Target, the biotin carboxyl carrier protein of acetyl-CoA carboxylase from Acetobacteraceae: MKGPAPSGPIDMEQLTALMSCMQQLGVRLLDYTAPDGTHLVLRAPEPSQSGQLALSEGAAAAPLPAPDAAPSSQLLASMHGVFYIAPSPGEDPYVQPGDVVEEGQPIGVLEAMKTLTRLEADYRCRILSILVKDATPVEPGMPLFSVEKLDD

Starting nanobody (VHH), numbered sequentially along the chain: QVQLQESGGGLVQAGGSLRLSCAASGGTSSIIMMAWFRQAPGKAREFAAGIILIGGTTDYEDSVKGRFTISRDNAKNTMYLQMNSLKPEDTAVYYCAAARDGEDGSIDDEENYDYWGKGTQVTVSS

The predicted pose of the binder on its target:
Amino acid sequence: MKGPAPSGPIDMEQLTALMSCMQQLGVRLLDYTAPDGTHLVLRAPEPSQSGQLALSEGAAAAPLPAPDAAPSSQLLASMHGVFYIAPSPGEDPYVQPGDVVEEGQPIGVLEAMKTLTRLEADYRCRILSILVKDATPVEPGMPLFSVEKLDD
Amino acid sequence: QVQLQESGGGLVQAGGSLRLSCAASGGTSSIIMMAWFRQAPGKAREFAAGIILIGGTTDYEDSVKGRFTISRDNAKNTMYLQMNSLKPEDTAVYYCAAARDGEDGSIDDEENYDYWGKGTQVTVSS
Repeated sequence: MKGPAPSGPIDMEQLTALMSCMQQLGVRLLDYTAPDGTHLVLRAPEPSQSGQLALSEGAAAAPLPAPDAAPSSQLLASMHGVFYIAPSPGEDPYVQPGDVVEEGQPIGVLEAMKTLTRLEADYRCRILSILVKDATPVEPGMPLFSVEKLDD
Repeated sequence: QVQLQESGGGLVQAGGSLRLSCAASGGTSSIIMMAWFRQAPGKAREFAAGIILIGGTTDYEDSVKGRFTISRDNAKNTMYLQMNSLKPEDTAVYYCAAARDGEDGSIDDEENYDYWGKGTQVTVSS
């Protein structure tokens, strides 16, 4: 069961009760809506008596919280060049794993054709890891950072 | 904030050599590029040589290639310009310049440099 993947504030005992109902009715896909609008959809896989729907009541709750550590995004090189994580030798990197950066915040530099170009975050995010070594040649579209996009 | 002090200028015969130094002090941790610009009498200031600190990439104005060598000692925060085979056309005030982190920029573009020294005179007699 893909389950109530909506990891909102749902009681596991309530979930167990719902799954028991679904087994009894043969329903595998339930549209659960808490009184405040939390939404879960479950549906039976078979066409037999699958028209029976387990009870769901609307509630105002978030439908599905995201996993807190899923690396779902990458920040990519925008051009050819040599990537550097720090502005000058012996200086601290622009970012380290764990840092939160804002849209437009510098996260590195590319050097190409005797020009330095700032790499900036495309959106607010947390840096999970740096995917390339310092002083590495890169190309457009090459992943540079693994990030967790943050809502604002 | 960042202060740049040039030294090593002077009078030299054509064909001779000089070594310029630029000592940087103050908040130098934000400096990403350094360069030498020069201004001959009656002329606009122009790029002579520069260095990108993080990777050590250098650039030279065409008329000085092969004669001038830029280098930097990161531990001393000092940039050098070795000038060999000097010509009377090299007579100018030489300015040290430094660019801070914060904007994209080419090494040879005067507008990218935020900090400037007072300059040191180089005179090459024929």

All target–binder structures here were modelled, and the binding outcomes are predictions drawn from them, not measurements.

## Design 1: position 52

The binder received phenylalanine in place of Ile52, a CDR2 residue that lay against the target's Glu111, Lys114 and Leu116. Predicted binding was weaker, and the starting nanobody remained the parent. The ring kept those neighbours and also reached target Thr115, so the contacts did not explain the loss.

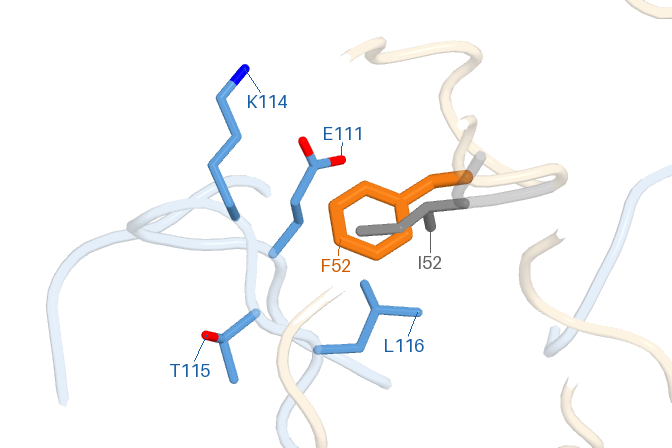
Phenylalanine (orange) in place of binder Ile52 (gray), with target Glu111, Lys114, Thr115 and Leu116 in blue. In every panel, a dashed line is a polar contact in that particular model; some don't hold up in repeat predictions, and the text doesn't count them.

## Design 2: positions 52, 104 and 105

Methionine in place of Ile52 came with two CDR3 mutations, alanine in place of Asp104 and leucine in place of Gly105. Asp104 had touched target Thr117 and hydrogen-bonded to the Arg118 backbone, while Gly105 paired backbones with target Leu116. The calculation disfavored the set, and it was dropped.

Met52 added target Thr115, Leu105 kept the pairing, and binder Glu103 gained a backbone bond to Arg118. Ala104 hardly reached the target, a possible cost that was not isolated.

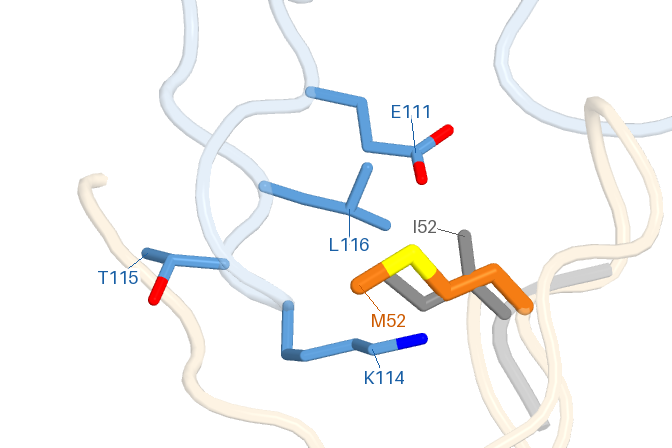
Methionine in place of binder Ile52, with target Glu111, Lys114, Thr115 and Leu116.

## Design 3: positions 32, 52 and 59

This design had valine in place of Ile32 in CDR1, phenylalanine in place of Ile52, and tryptophan in place of Asp59 in CDR2. Ile32 had rested on target Pro87 and Leu116, and Asp59 had formed a salt bridge with target Lys114. The modelled interface improved, and all three mutations entered the parent.

Val32 kept the same partners, and Phe52 again added target Thr115. Trp59 lay against target Met113 and Lys114 and hydrogen-bonded to the Met113 backbone, while binder Asp108 took over the salt bridge. Tryptophan suits the long hydrocarbon stretches of methionine and lysine, making it a plausible contributor, though it was never tested alone.

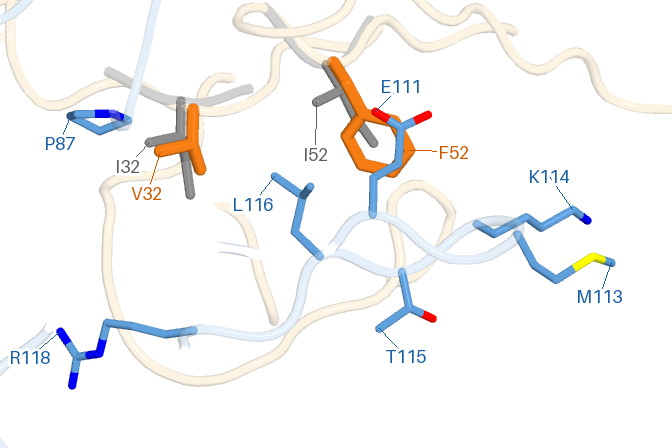
Phenylalanine in place of binder Ile52 and valine in place of Ile32, with target residues including Pro87, Glu111, Lys114 and Leu116.

## Design 4: position 105

Leucine in place of Gly105, whose backbone bonded to target Leu116, was now tried alone. Predicted affinity was higher, and this design became the parent.

Leu105 made only the same backbone bond, but its surroundings shifted. Binder Glu103 paired backbones with target Arg118, at the price of nearing the like-charged Glu120, and binder Leu53 met target Pro89. Binder Asp104 lost its bond to Arg118 and its packing against Thr117, and binder Ser106 lost its bond to Thr115. Replacing a flexible glycine may have settled CDR3 along the target strand.

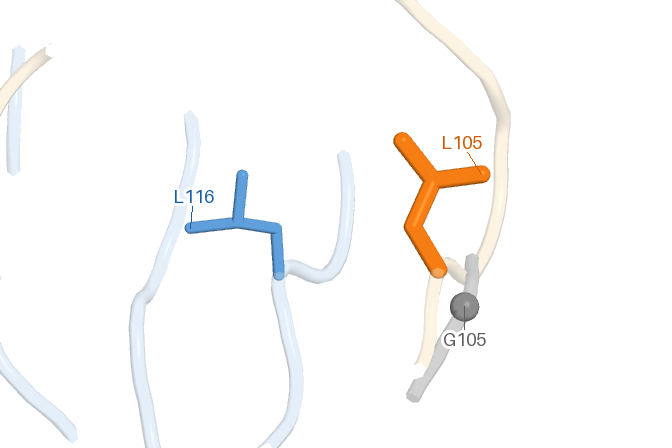
Leucine in place of binder Gly105, with target Leu116.

## Design 5: positions 32, 52 and 101

The mutations were isoleucine in place of Val32, methionine in place of Phe52, and glutamate in place of Asp101 in CDR3. On the target, Val32 had touched Pro87 and Leu116, Phe52 had covered Glu111 and Lys114 through Leu116, and Asp101 had hydrogen-bonded to Tyr94. The modelled interaction got much weaker, so the parent stayed.

Met52 and Glu101 kept their predecessors' partners, but Ile32 lost Pro87, and binder Leu53 and Ile54 left target Pro89. A looser fit against this proline-bearing loop may have mattered.

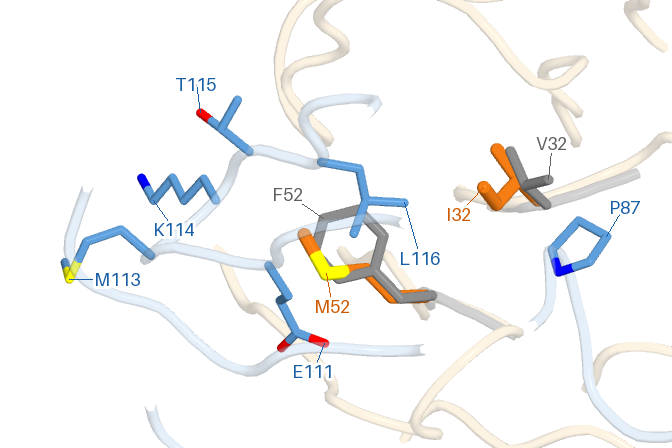
Methionine in place of binder Phe52 and isoleucine in place of Val32, with target residues including Pro87, Glu111 and Leu116.

## Design 6: positions 52 and 104

Arginine went in place of Phe52, beside target Glu111 and Lys114, and tyrosine in place of Asp104, which hydrogen-bonded to target Thr117. The pair was strongly disfavored by the calculation and discarded.

Arg52 formed a salt bridge with Glu111 and bonded to the target backbone at Lys114 and Thr115. Tyr104 leaned on Thr115 and Thr117 without the hydrogen bond. The cost of burying arginine's charge may have outweighed its new bonds, though tyrosine could have shared the blame.

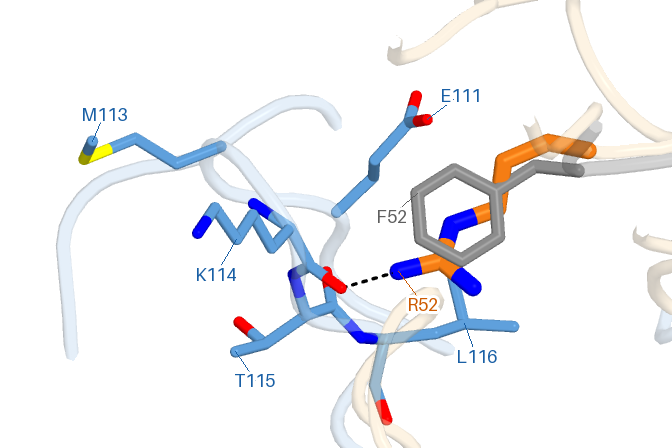
Arginine in place of binder Phe52, with target Glu111 and Met113 through Leu116.

## Design 7: positions 54 and 103

Tyrosine was put in place of both Ile54 in CDR2 and Glu103 in CDR3. Ile54 had contacted target Tyr84, Pro87, Ser88 and Pro89, while Glu103 had bonded to the target's Arg118 backbone near Glu120. Predicted binding was far weaker, and neither mutation was kept.

Tyr54 added target Ala86. Tyr103 touched Glu120 without the charge repulsion but lost the backbone bond. Either that loss or crowding at position 54 could have been responsible.

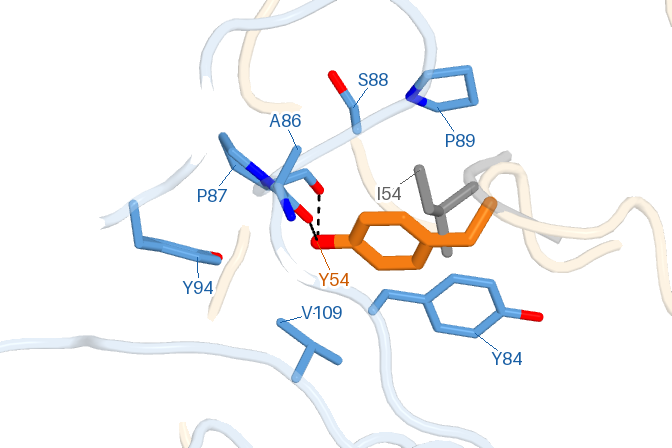
Tyrosine in place of binder Ile54, with target residues including Tyr84 and Ala86 through Pro89.

## Design 8: position 54

The only mutation was tryptophan in place of Ile54, which faced target Tyr84 and the loop from Pro87 to Pro89. The modelled interface deteriorated sharply, leaving the parent unchanged.

Trp54 additionally reached target Ala86, Val109 and Leu116 and hydrogen-bonded to the backbone of Ala86 and Pro87. These richer contacts did not account for the result, but fitting in so large a ring may have strained the complex.

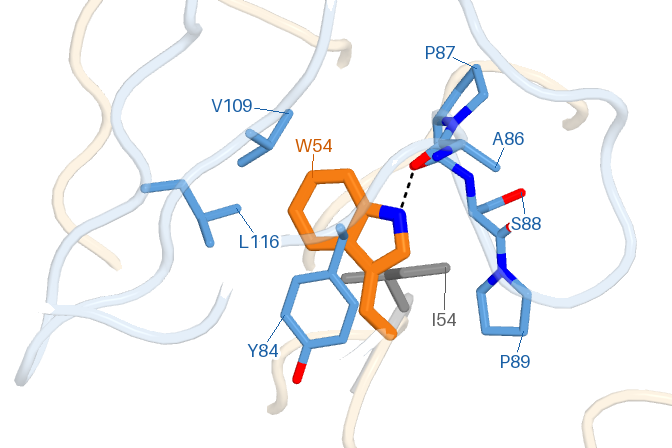
Tryptophan in place of binder Ile54, with target Tyr84, Ala86 through Pro89, Val109 and Leu116.

## Design 9: positions 52 and 57

CDR2 received methionine in place of Phe52 and leucine in place of Thr57. Both old residues had met target Glu111, the threonine through a hydrogen bond. Predicted affinity was much lower, and the design was set aside.

Met52 kept the ring's partners, while Leu57 touched Glu111 with no hydroxyl to offer it. Binder Trp59 also lost its bond to target Met113. Covering a carboxylate while removing its polar partner was a likely cost, though the mutations were not separated.

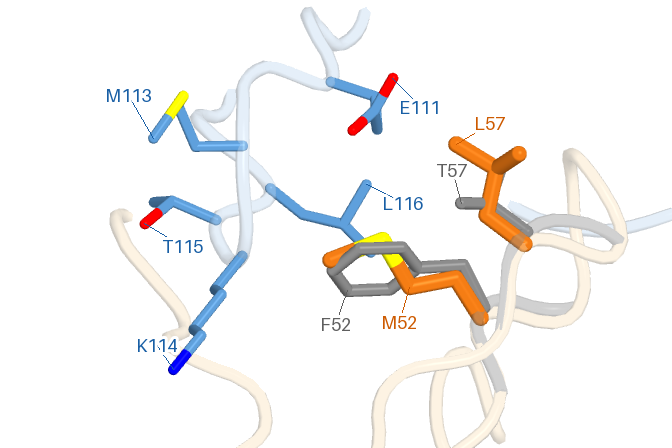
Methionine in place of binder Phe52 and leucine in place of Thr57, with target Glu111 and Met113 through Leu116.

## Design 10: position 101

This design carried leucine in place of Asp101, which had touched and hydrogen-bonded to target Tyr94. The modelled interaction got weaker, and the parent kept aspartate.

Leu101 lay against target Tyr94, Val109 and Arg118, but the hydrogen bond was gone, and binder Leu53 and Ile54 both left target Pro89. In this parent, the new nonpolar contact apparently did not repay those losses.

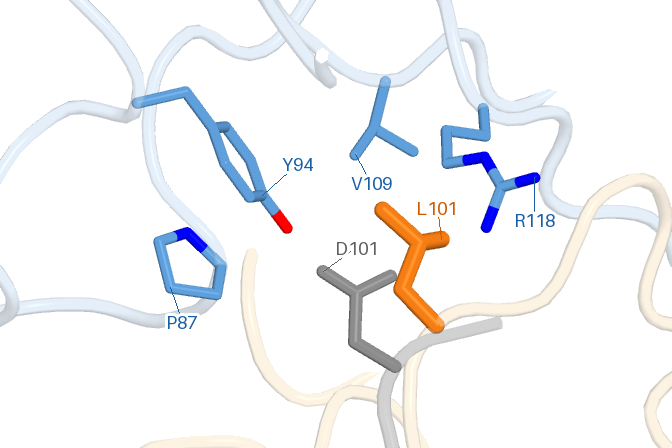
Leucine in place of binder Asp101, with target Pro87, Tyr94, Val109 and Arg118.

## Design 11: position 101

Next came isoleucine in place of Asp101, the partner of target Tyr94. The calculation heavily disfavored it, and it was not carried forward.

Ile101 reached target Val109 and Arg118 but missed Tyr94. Binder Leu53 lost target Pro89, and Trp59 lost its bond to target Met113. Isoleucine branches closer to the backbone than leucine, which may have suited this site less well.

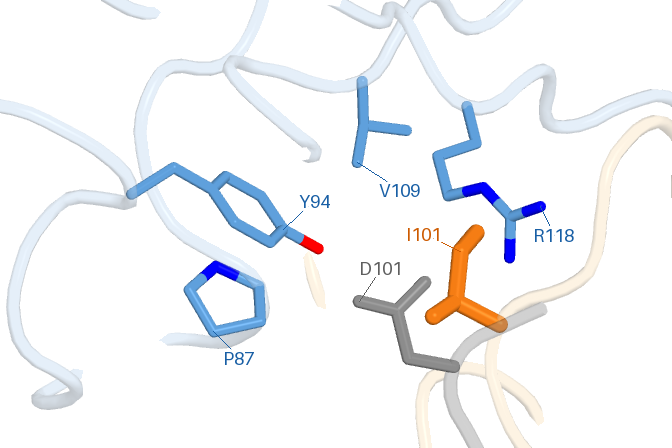
Isoleucine in place of binder Asp101, with target Pro87, Tyr94, Val109 and Arg118.

## Design 12: position 54

Alanine in place of Ile54 shortened the side chain that touched target Tyr84 and Pro87 through Pro89. Predicted binding was essentially unchanged, and the parent stood.

Ala54 retained only Tyr84. Binder Leu53 moved from Pro89 to Ser88, binder Asn74 met Pro89, and binder Asp101 reached target Arg118. These adjustments may have offset the lost packing.

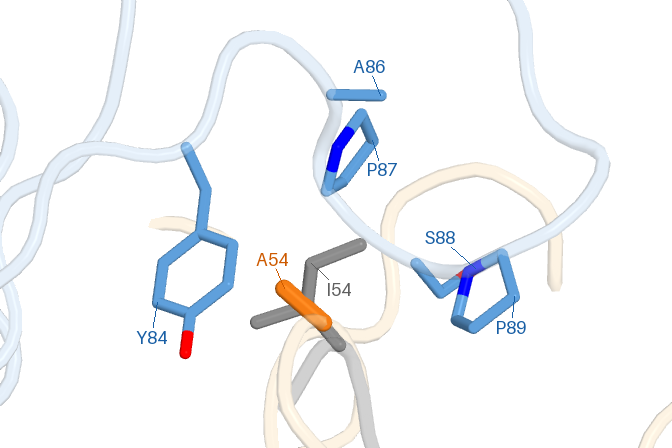
Alanine in place of binder Ile54, with target Tyr84 and Ala86 through Pro89.

## Design 13: positions 52 and 101

Leucine in place of Phe52 was combined with glutamate in place of Asp101. The ring had covered target Glu111 and Lys114 through Leu116, and the aspartate had bonded to target Tyr94. The modelled interface deteriorated, so both mutations were dropped.

Glu101 held on to Tyr94, but Leu52 lost Lys114 and Thr115, and binder Trp59 lost its bond to target Met113. Thinner coverage of this stretch was a possible cause.

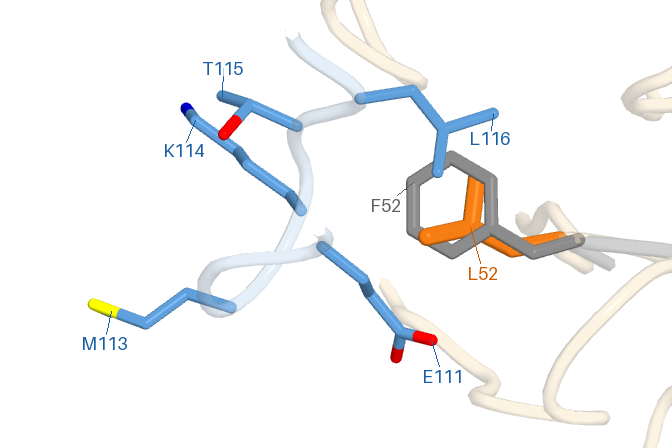
Leucine in place of binder Phe52, with target Glu111 and Met113 through Leu116.

## Design 14: positions 55 and 107

The binder took glutamine in place of Gly55 in CDR2 and threonine in place of Ile107 in CDR3. Gly55 had only grazed target Tyr84 and Glu111, while Ile107 had touched target Lys114 and paired with its backbone. Predicted affinity was far lower, and the parent was retained.

Gln55 rested on Tyr84 and Thr107 preserved the Lys114 contacts, but binder Ile54 and Asp101 lost packing against target Pro89 and Tyr94, respectively. Removing glycine may have distorted CDR2, or threonine may have covered the lysine less well.

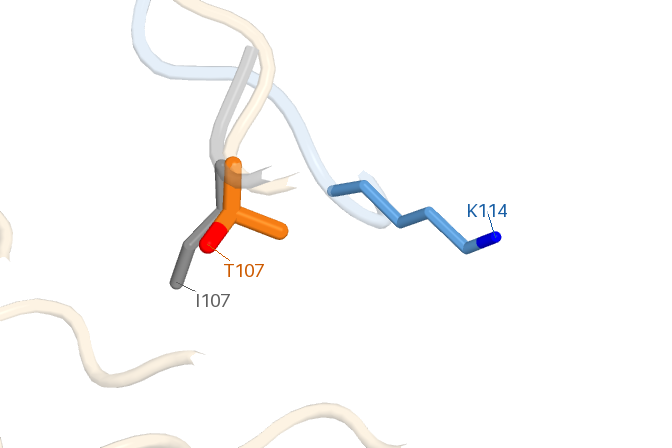
Threonine in place of binder Ile107, with target Lys114.

## Design 15: positions 54 and 101

Alanine in place of Ile54 was paired with leucine in place of Asp101. Ile54 had touched target Tyr84 and Pro87 through Pro89, and Asp101 had bonded to target Tyr94. The modelled interaction got stronger, and both mutations joined the parent.

Ala54 touched Tyr84, and Leu101 met target Tyr94, Val109 and Arg118. Binder Leu53 shifted from Pro89 to Ser88, and binder Glu103 no longer sat close to target Glu120. Alone, the alanine had been neutral and the leucine disfavored, so the gain depended on the combination. Perhaps the smaller residue gave the binder room to seat the leucine.

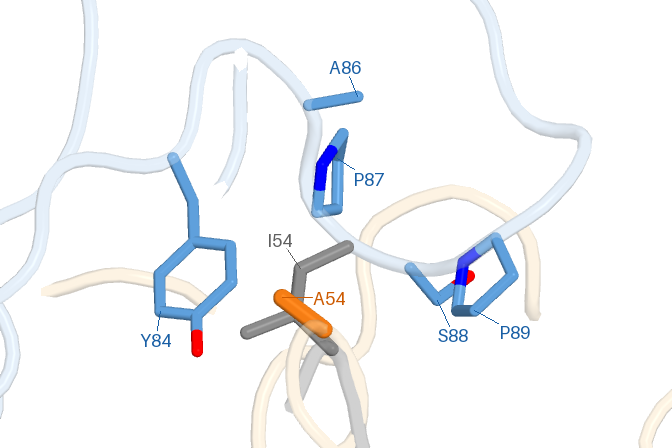
Alanine in place of binder Ile54, with target Tyr84 and Ala86 through Pro89.

## Design 16: positions 52 and 101

Histidine went in place of Phe52, which covered target Glu111 and Lys114 through Leu116, and isoleucine in place of Leu101, which touched target Tyr94, Val109 and Arg118. Predicted binding was weaker, and neither was adopted.

His52 hydrogen-bonded to Glu111 and the Lys114 backbone but left Thr115, and Ile101 again missed Tyr94. Binder Trp59 lost its bond to target Met113. These losses may have outweighed new backbone bonds from binder Ala54 to target Pro87 and from binder Gly102 to target Arg118.

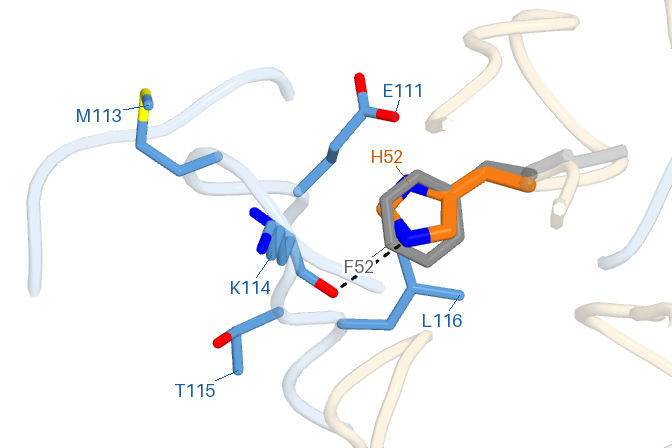
Histidine in place of binder Phe52, with target Glu111 and Met113 through Leu116.

## Design 17: position 52

Arginine in place of Phe52, the ring over target Glu111 and Lys114 through Leu116, was tested by itself. The modelled interaction got far weaker, so phenylalanine stayed.

Arg52 touched Glu111 and Leu116 and bonded to the Lys114 backbone, this time without a salt bridge. Its packing against Lys114 and Thr115 was missing, as was binder Trp59's bond to target Met113. Together with design 6, this suggested that a long, charged side chain fitted poorly here despite the nearby glutamate.

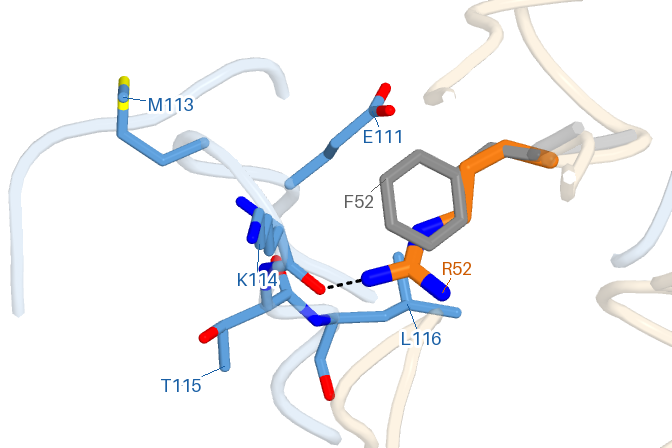
Arginine in place of binder Phe52, with target Glu111 and Met113 through Leu116.

## Design 18: position 104

The mutation was threonine in place of Asp104, which hydrogen-bonded to target Thr117. Predicted affinity stayed about level, and the parent was kept.

Thr104 only brushed target Leu116 and Thr117, and binder Glu103 again approached target Glu120. The aspartate's hydrogen bond therefore seemed to contribute little in this parent.

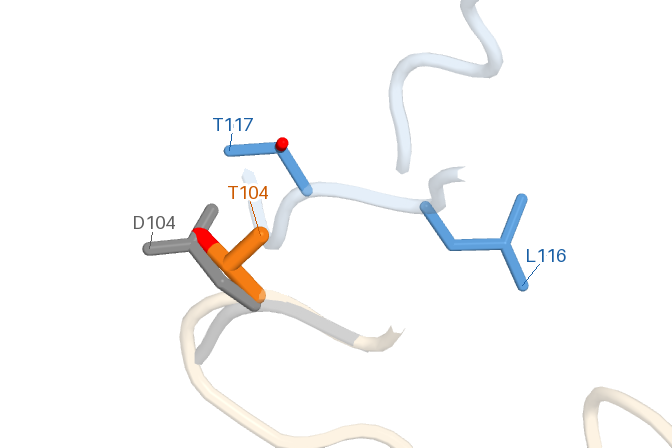
Threonine in place of binder Asp104, with target Leu116 and Thr117.

## What the predictions favored

Design 15 was the best overall, with far stronger predicted binding than the starting nanobody and a confidently modelled interface. It carried Val32, Phe52, Ala54, Trp59, Leu101 and Leu105.

Its sequence: QVQLQESGGGLVQAGGSLRLSCAASGGTSSIVMMAWFRQAPGKAREFAAGIFLAGGTTWYEDSVKGRFTISRDNAKNTMYLQMNSLKPEDTAVYYCAAARLGEDLSIDDEENYDYWGKGTQVTVSS

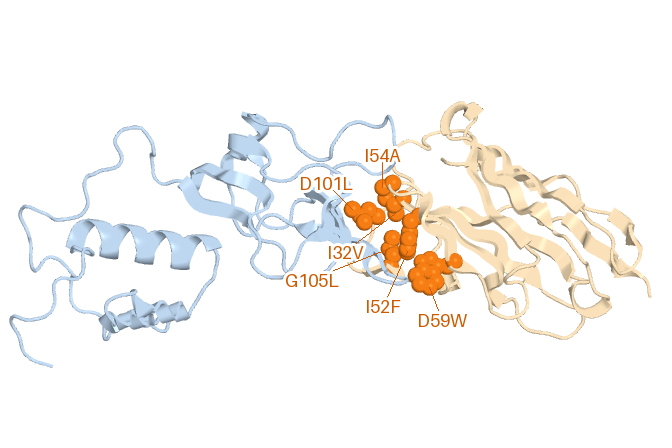
The whole final complex, with the target pale blue, the binder pale orange and side chains that differ from the start as orange spheres.

The predictions favored a CDR3 that paired backbones with the target, binder positions 103, 105 and 107 meeting Arg118, Leu116 and Lys114. Leucine was preferred to glycine at 105, probably for its effect on loop shape, while 104 accepted aspartate or threonine.

Around target Glu111 through Leu116, the favored binder combined aromatic Phe52 and Trp59 with polar partners for the target's charges: Thr57 for Glu111 and Asp108 for Lys114. Phe52 depended on context, since it was disfavored alone at the start, yet every later design that replaced it fared worse. Toward target Tyr84 and Pro87, the small nonpolar Ala54 and Val32 sufficed. Leu101 against target Tyr94, Val109 and Arg118 was favored only together with Ala54.

The calculation argued against arginine at binder position 52, tryptophan at 54 and isoleucine at 101. Tyrosine at 54 and the replacement of Gly55, Thr57 or Ile107 were also suspect, though tested only in combinations. Extra contacts alone did not reliably raise predicted affinity for this target.